Mutations in a nanobody designed against a DUF4304 domain-containing protein

The target, a DUF4304 domain-containing protein from Pseudomonadota: MTDEEIDRLLTLPKTVLNPRARGKIERGARKINYDLSSDAGRFSLYIRQNVRISFNFSCGLLYFGQAGAEKITLARYNGSDHPHANAIEESGRTIHGCHIHKATARYIAAGMKPESYAELTSRYTDLRGAIVALVDDCRITGLPSSLTETDTSHAQAQLELFDDSDN

The starting nanobody, numbered sequentially along the chain: QVQLVESGGGLVQPGGSLRLSCAASRSISSSYDVGWYRQAPGKERESVASHEVLFGLLYADSVKGRFTISRDNAKNTVYLQMNSLKPEDTAVYYCTTVLVSTGERSWGQGTQVTVSS

Computed backbone of the complex, before any changes:
């Protein structure tokens, strides 16, 4: 798989099949998964967050190939609780903070996890921001609006102005 | 800034049911995660059930299939229906809300649930 093919798969339009998916708690983390369809086959969006450590979160894009027999993580948007070091580019340097993993041909060719390469990011500071960034980057449509709104309280607060006056 | 008042606790026999209510002082619809926690004597406060903007309905394994969280937006009230109660469900139950945009959490004062023969 080439970098050009990875970039095409990342930006290909994808539509949610199960918008009413339910979350669960498993091994100390909140988890939810969405199945995605596309012209290139099936994808999955996974979302997780540690129940105790709010900045220990991840959301990512999985690709299953045209036949659904493959499983590759193309991108992973991590919170700040998981330090990371790139094995090829800067041996020994640790990334601290929110970071985005992306699959690369060189890590695949090295026999490592495809998405091992990561870059520090300031594009988000929380899980909702990570979801918005991933959805925008990967052209995902059909998610519940509650996942993609970055300022739900602002819109809700305007609708409830009279309720706030009692405080 | 949300004030929360729980009610509906009490003494119940094993196998019984209770419905807890939590009245909120303002609208808590789509801007808030809502939930129930409990604390037994000598134990840490633990999540029991929640309805979260990002994750939907979540239940602790110990209560799945027996407890149901719900809300009535017209009454600004959150409920916990507790069925098939067991002695280990004995605890003070707390209602909580989190304003999703800020992480601001509010707690109620709690209501005692005692499951005993």
């Amino acid at each position: 798989m080439t970098d050009e093919e990875i970039d095409r798969l990342l930006t290909l339009p994808k539509t949610v099949l199960n918008p009413r998916a339910r979350g669960k708690i498993e091994r100390g983390a909140r988890k939810i998964n969405y199945d995605l369809s596309s012209d290139a086959g099936r994808f999955s969006l996974y979302i997780r967050q540690n129940v105790r450590i709010s900045f220990n979160f991840s959301c990512g894009l999985l690709y299953f190939g045209q036949a659904g027999a493959e499983k590759i993580t193309l991108a992973r948007y991590n919170g700040s609780d998981h330090p990371h070091a790139n094995a090829i580019e800067e041996s020994g340097r640790t990334i601290h903070g929110c970071h985005i993993h992306k699959a690369t041909a060189r890590y695949i060719a090295a026999g490592m996890k495809p998405e091992s390469y990561a870059e520090l990011t300031s594009r988000y500071t929380d899980l909702r921001g990570a979801i918005v960034a991933l959805v925008d980057d990967c052209r995902i449509t059909g998610l519940p609006s509650s996942l993609t709104e970055t300022d739900t309280s602002h819109a809700q607060a305007q609708l409830e102005l009279f309720d706030d006056s009692d405080n | 800034q949300v004030q929360l008042v729980e009610s509906g606790g009490g003494l119940v026999q094993p196998g019984g049911s209770l419905r807890l209510s939590c009245a909120a002082s303002r609208s808590i619809s789509s801007s808030y995660d809502v939930g129930w926690y409990r604390q037994a004597p000598g134990k840490e406060r633990e999540s029991v059930a929640s309805h979260e903007v990002l994750f939907g309905l979540l239940y602790a394994d110990s209560v799945k299939g027996r407890f149901t969280i719900s809300r009535d937006n017209a009454k600004n009230t959150v409920y916990l229906q507790m069925n098939s109660l067991k002695p280990e469900d004995t605890a003070v139950y707390y209602c909580t809300t989190v304003l999703v945009s800020t992480g601001e959490r509010s707690w109620g004062q709690g209501t005692q649930v005692t499951v005993s023969s």

All structures and outcomes described here were computed predictions of the interface, and none was measured in a laboratory.

Variant 1. S30L, E52Y and L54P were introduced into the starting nanobody, the first parent sequence. Its CDR1 residue Ser30 had grazed target Thr152 and Gln156, while in CDR2, Glu52 had formed a salt bridge with target Arg30 and Leu54 had rested on target Leu127. The variant scored far below the parent sequence and had no reliable pose. Losing both a charge pair and a hydrophobic contact was a plausible cause.

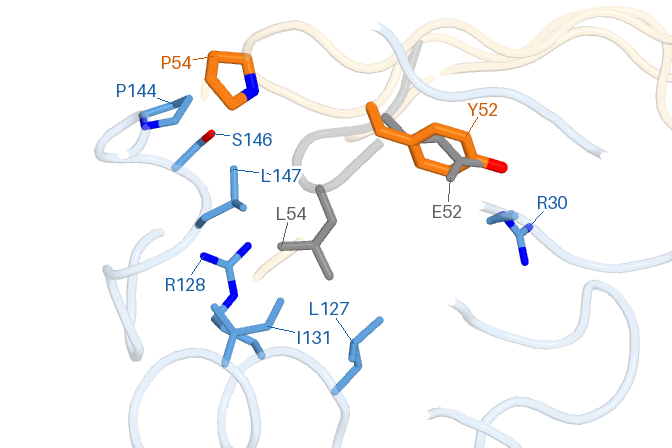
E52Y and L54P near target Arg30 and Leu127, with old side chains in gray, new ones in orange and target residues in blue. Throughout, dashed lines are the polar contacts of just the one model drawn; the text follows the consensus of the predictions, so the two can differ.

Variant 2. S27E in CDR1 and S101D in CDR3 replaced two serines that had no persistent contact with the target. The pair came out far behind in the prediction, and the binder could not be placed with confidence. The added negative charge may have been unfavorable, but the known contacts offered no explanation.

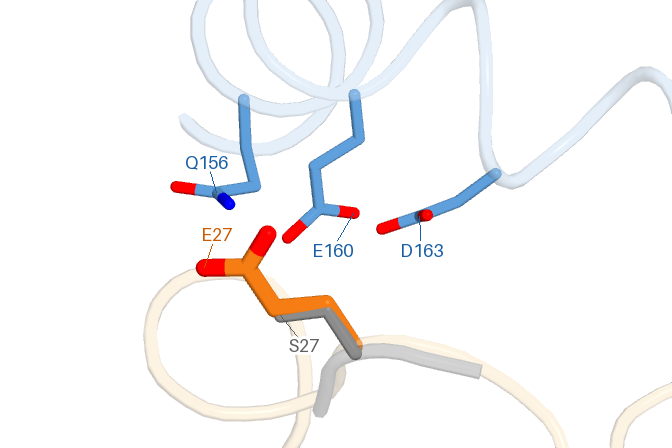
S27E with target Gln156, Glu160 and Asp163.

Variant 3. V53Y and F55D in CDR2 were combined with V100N in CDR3. Val53 had hydrogen-bonded through its backbone to target Ser146, and Val100 had brushed target Arg128. Phe55 had made a backbone hydrogen bond with target Gly23 and nestled among Arg30, Lys31, Ile32, Ile47, Gln49 and Leu127. The combination was predicted to be strongly deleterious. No convincing pose emerged, probably because a small, charged aspartate could not fill the ring's partly hydrophobic pocket, although the other mutations may have contributed.

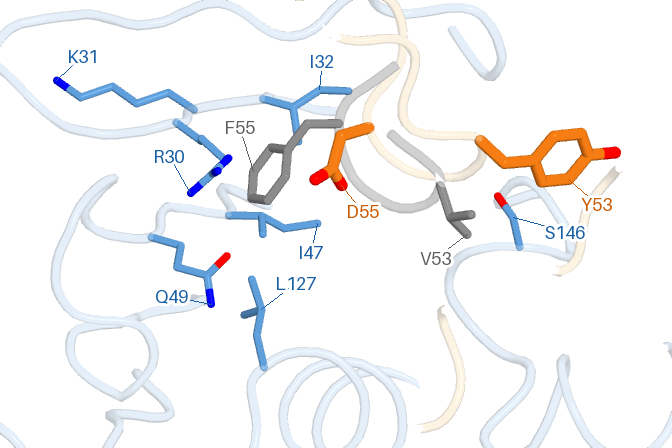
F55D and V53Y with target Ile32, Ile47, Leu127 and Ser146.

Variant 4. S27T altered a serine with no lasting target contact, and L54Q replaced the leucine lying against target Leu127. This variant scored far below the parent sequence, with an uncertain binding mode. A polar amide was presumably a poor partner for the target's leucine.

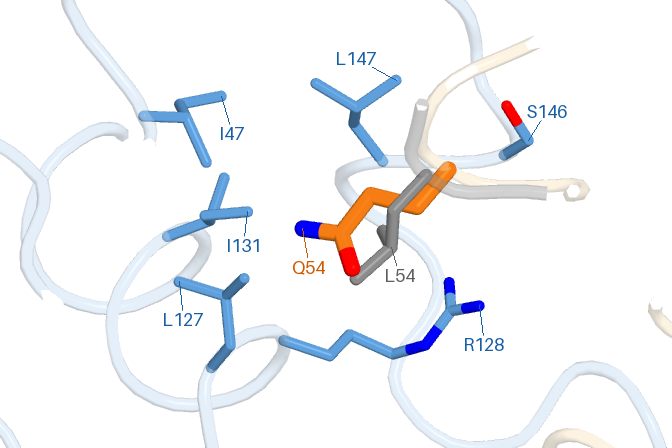
L54Q near target Leu127, Ile131 and Leu147.

Variant 5. L58E and L99D exchanged two leucines for acids. Leu58 in CDR2 had covered target Gly23, Lys24, Ile25 and Arg30, whereas Leu99 in CDR3 had no regular partner. The prediction put the variant far behind and gave no dependable pose. Despite its basic residues, this target patch probably favored a nonpolar partner, since lysine and arginine also present hydrocarbon stems.

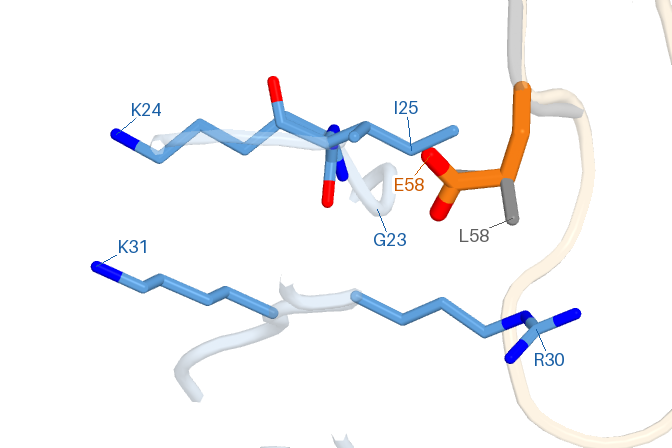
L58E beside target Gly23, Lys24, Ile25 and Arg30.

Variant 6. R26S changed a CDR1 residue without a stable target contact, and V100I enlarged the valine at the edge of target Arg128. Together they were predicted to be neutral, and the parent sequence was retained. Neither new residue engaged the target consistently, suggesting that both positions were peripheral.

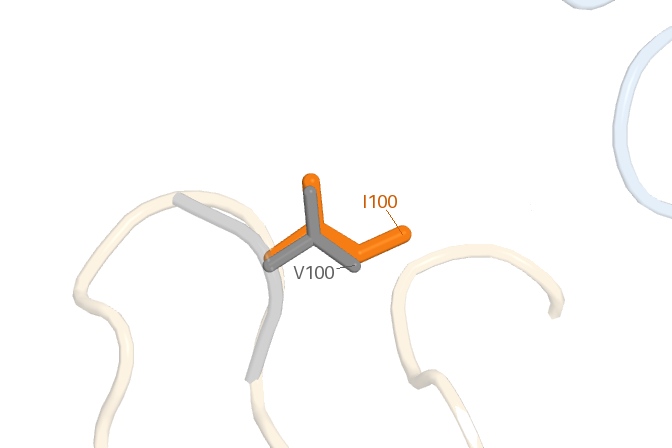
V100I, with no target residue close enough to be drawn.

Variant 7. R26N was combined with E52D and L58D. Arg26 had no lasting target contact, Glu52 had paired with target Arg30, and Leu58 had lain across target Gly23, Lys24, Ile25 and Arg30. The variant scored far below the parent sequence and could not be reliably positioned. Aspartate kept the charge at position 52 but may have lacked the reach, while position 58 again lost its nonpolar surface.

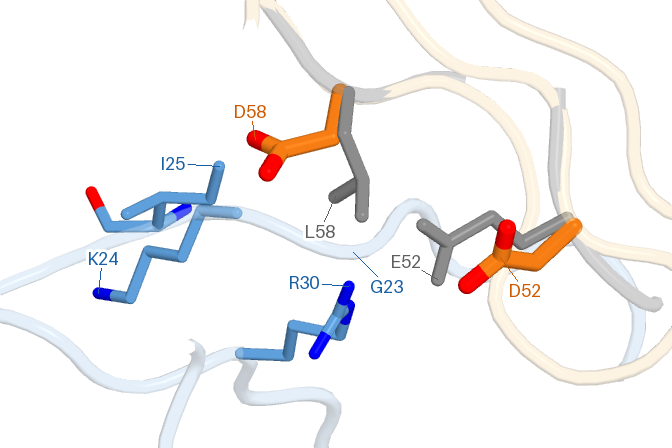
L58D and E52D with target Gly23, Lys24, Ile25 and Arg30.

Variant 8. S29D replaced a CDR1 serine that skimmed target Gln156 and Glu160, and L54R replaced the partner of target Leu127. These mutations were predicted to be highly deleterious, leaving the pose unresolved. A charge forced against the target's leucine, or an acid near its Glu160, could have been responsible.

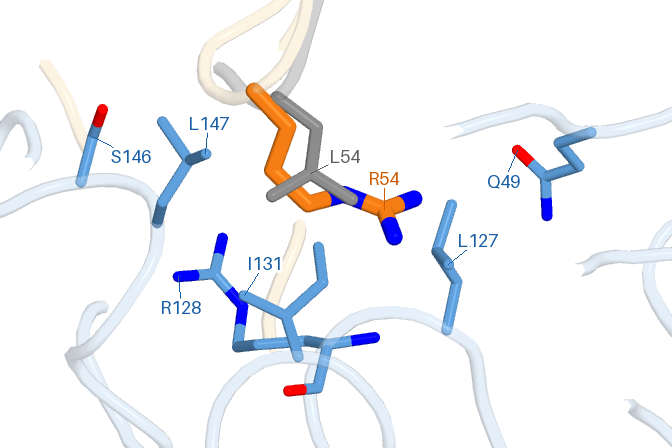
L54R with target Leu127, Arg128, Ile131 and Leu147.

Variant 9. E52L removed the carboxylate paired with target Arg30, and S101L altered a serine with no consistent target contact. The variant came out far behind in the prediction, without a credible pose. Loss of the salt bridge was the likeliest reason, though both substitutions at position 101 had also occurred in low-scoring variants.

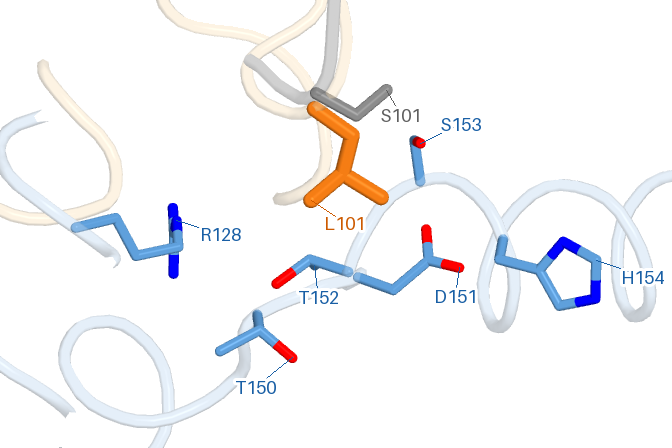
S101L with target Arg128, Thr150, Asp151 and Thr152.

Variant 10. S27A and S31H both lay in CDR1, where Ser27 had no regular partner and Ser31 had lightly touched target Thr152 and Gln156. The variant scored about level with the parent sequence and was not carried forward. The pose shifted, Ala27 remained unengaged and His31 grazed target Thr150, apparently trading one marginal contact for another.

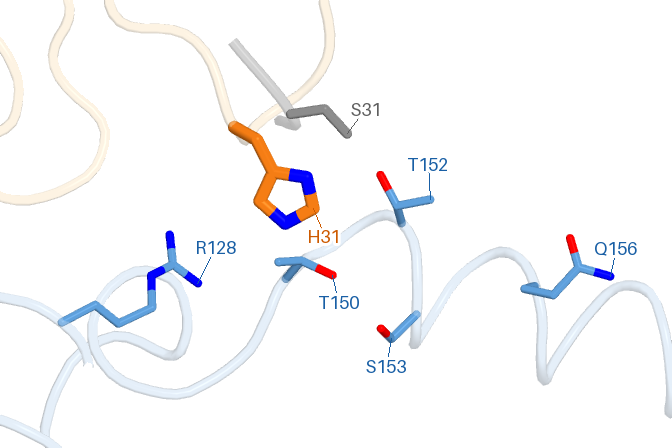
S31H near target Thr150, Thr152 and Gln156.

Variant 11. S31N changed the same serine bordering target Thr152 and Gln156, and V98R replaced a CDR3 valine that had no sustained target contact. The variant scored above the parent sequence and replaced it. In a shifted pose, Asn31 brushed target Asp151, and Arg98 hydrogen-bonded to target Gln49 despite approaching the like charge of target Arg30. Binder Ser30 gained a backbone hydrogen bond to target Arg128, and Phe55 reached target Arg48, while Leu58 left target Arg30. The new hydrogen bonds may have outweighed the repulsion, but neither mutation was tested alone.

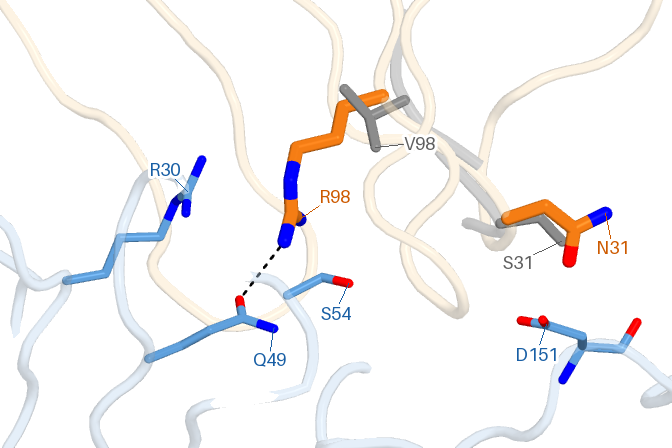
S31N and V98R with target Arg30, Gln49, Ser54 and Asp151.

Variant 12. L58F and Y59F altered neighbors in CDR2. Leu58 had rested on target Gly23, Lys24 and Ile25, and Tyr59 had no enduring target contact. The pair was predicted to be beneficial and entered the parent sequence. The pose moved again, with Phe58 keeping the same three partners and Phe59 lying against target Asp164. A broader nonpolar face at position 58, the new contact at 59, or both may have helped.

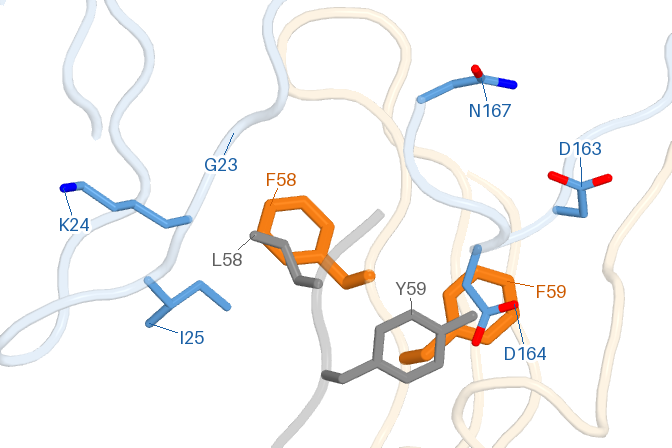
L58F and Y59F with target Gly23, Lys24, Ile25 and Asp164.

Variant 13. S30K was paired with V53L. Ser30 had hydrogen-bonded to target Arg128 through its own backbone and also to the backbone of target Asp151, while Val53 had touched target Ser146 and bonded to it through the backbone. The prediction was essentially unchanged, so the parent sequence stood. Lys30 kept the Arg128 bond but exchanged the Asp151 bond for a salt bridge with target Glu149, seemingly an even trade. Leu53 reproduced the valine's contacts.

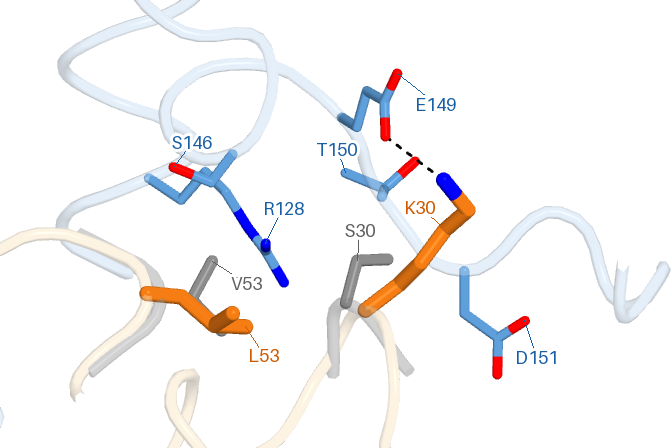
S30K and V53L with target Arg128, Ser146, Glu149 and Asp151.

Variant 14. S29N and S30N were introduced with L57P in CDR2. Ser29 had skimmed target Asp151, Ser30 had bonded to target Arg128 and Asp151, and Leu57 had leaned on target Phe162. The variant came out ahead in the prediction and became the parent sequence. Asn29 merely grazed target Thr150, but Asn30 retained the Arg128 bond, hydrogen-bonded to the backbone of target Glu149 and lay against Thr150 and Thr152. Pro57 contacted target Arg22 as well as Phe162. In the framework, Lys64, Ile69 and Tyr79 gained contacts with target Asp164, Phe162 and Leu159, respectively. The wider interface probably explained the gain, which could not be assigned to one mutation.

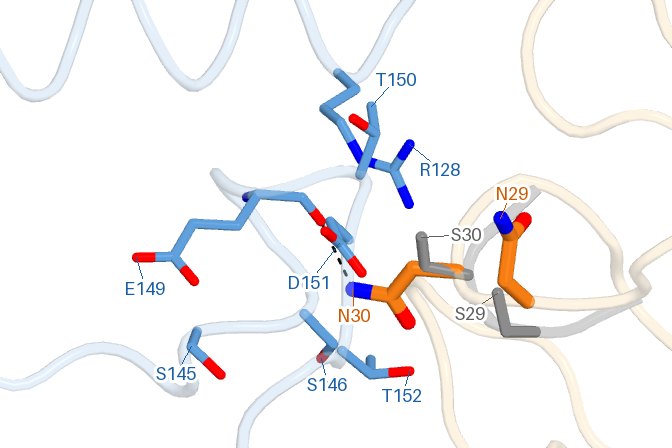
S30N and S29N with target Arg128, Glu149, Thr150 and Thr152.

Variant 15. F58I and F59P removed two aromatic rings, the first on target Gly23, Lys24 and Ile25 and the second on target Phe162, Asp163 and Asp164. The variant scored far below the parent sequence. Ile58 kept its partners, but Pro59 only brushed target Arg22 in a shifted pose. Although Pro57 gained a backbone hydrogen bond with target Gly23, binder Asn30, His51 and Leu54 lost their contacts with target Glu149, Phe162 and Leu147, respectively. Losing the ring at position 59 may have unsettled the wider interface.

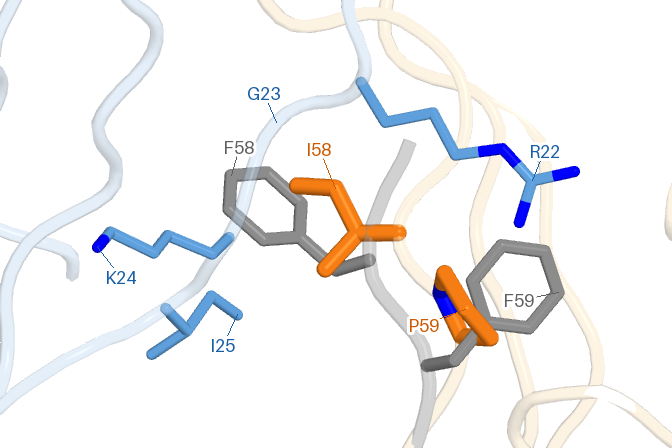
F58I and F59P with target Arg22, Gly23, Lys24 and Ile25.

Variant 16. V53S replaced the valine against target Ser146, and P57Y replaced the proline against target Arg22 and Phe162. A strongly deleterious effect was predicted. Ser53 kept the backbone hydrogen bond but lost the packing, while Tyr57 retained Phe162, left Arg22 and formed a backbone bond with target Gly23. Binder Phe58, Phe59 and Ile69 lost contact with target Ile25, Asp163 and Phe162, respectively, and binder Lys64 approached the like charge of Arg22. The extra hydrogen bond apparently could not offset the looser fit.

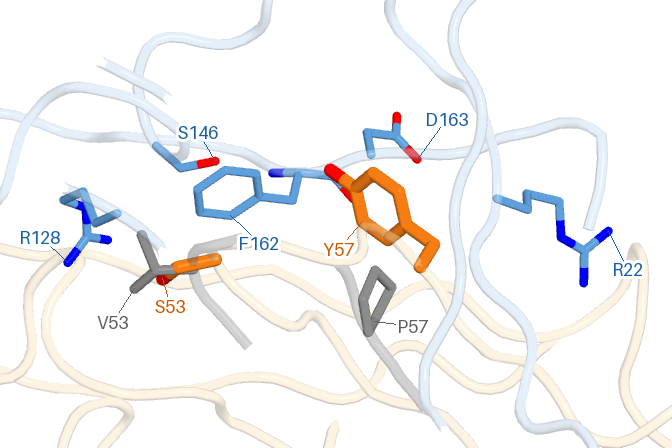
P57Y and V53S with target Arg22, Ser146 and Phe162.

Variant 17. N29S restored serine where asparagine had grazed target Thr150, and L54F enlarged the leucine seated among target Leu127, Arg128 and Leu147. The variant fell far behind in the prediction, with no trustworthy pose. Because earlier parent sequences had accommodated Ser29, the likelier cause was a ring too bulky for the leucine's site.

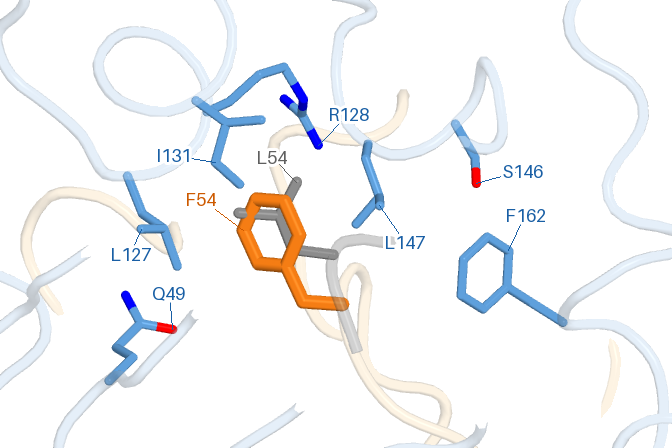
L54F with target Leu127, Arg128, Ile131 and Leu147.

The best design was variant 14, which carried S29N, S30N, S31N, L57P, L58F, Y59F and V98R. It scored far above the starting nanobody and had a confidently predicted interface.

Its sequence: QVQLVESGGGLVQPGGSLRLSCAASRSINNNYDVGWYRQAPGKERESVASHEVLFGPFFADSVKGRFTISRDNAKNTVYLQMNSLKPEDTAVYYCTTRLVSTGERSWGQGTQVTVSS

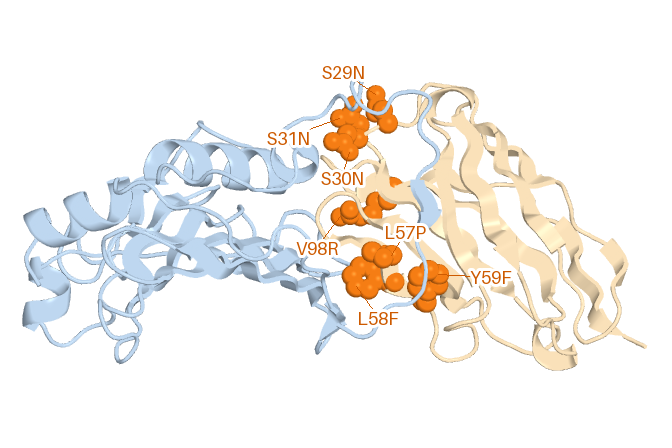
The final complex, with the target in pale blue, the binder in pale orange and side chains differing from the start as orange spheres.

Overall, the predictions favored an interface centered on the binder's CDR2, although every variant had combined mutations and individual preferences remained inferences. The core comprised Glu52 paired with target Arg30, an aliphatic valine or leucine at position 53 against target Ser146, Leu54 on target Leu127 and Leu147, and aromatic Phe55 in the pocket containing target Ile32 and Ile47. Beside it, the predictions favored compact Pro57 against target Arg22 and Phe162, nonpolar Phe58 over target Gly23 to Ile25, and Phe59 along target Phe162 to Asp164.

Around this core, the favored design used Asn30 and Arg98 to hydrogen-bond with target Glu149 and Gln49, respectively, and framework Ile69 and Arg71 made backbone bonds with target Phe162 and Glu160. The predictions argued against shortening or neutralizing binder Glu52, making position 54 polar, charged or bulkier, and placing acids at 55 or 58. Proline at 54 or 59, serine at 53 and tyrosine at 57 likewise appeared only in variants that scored far below their parent sequences.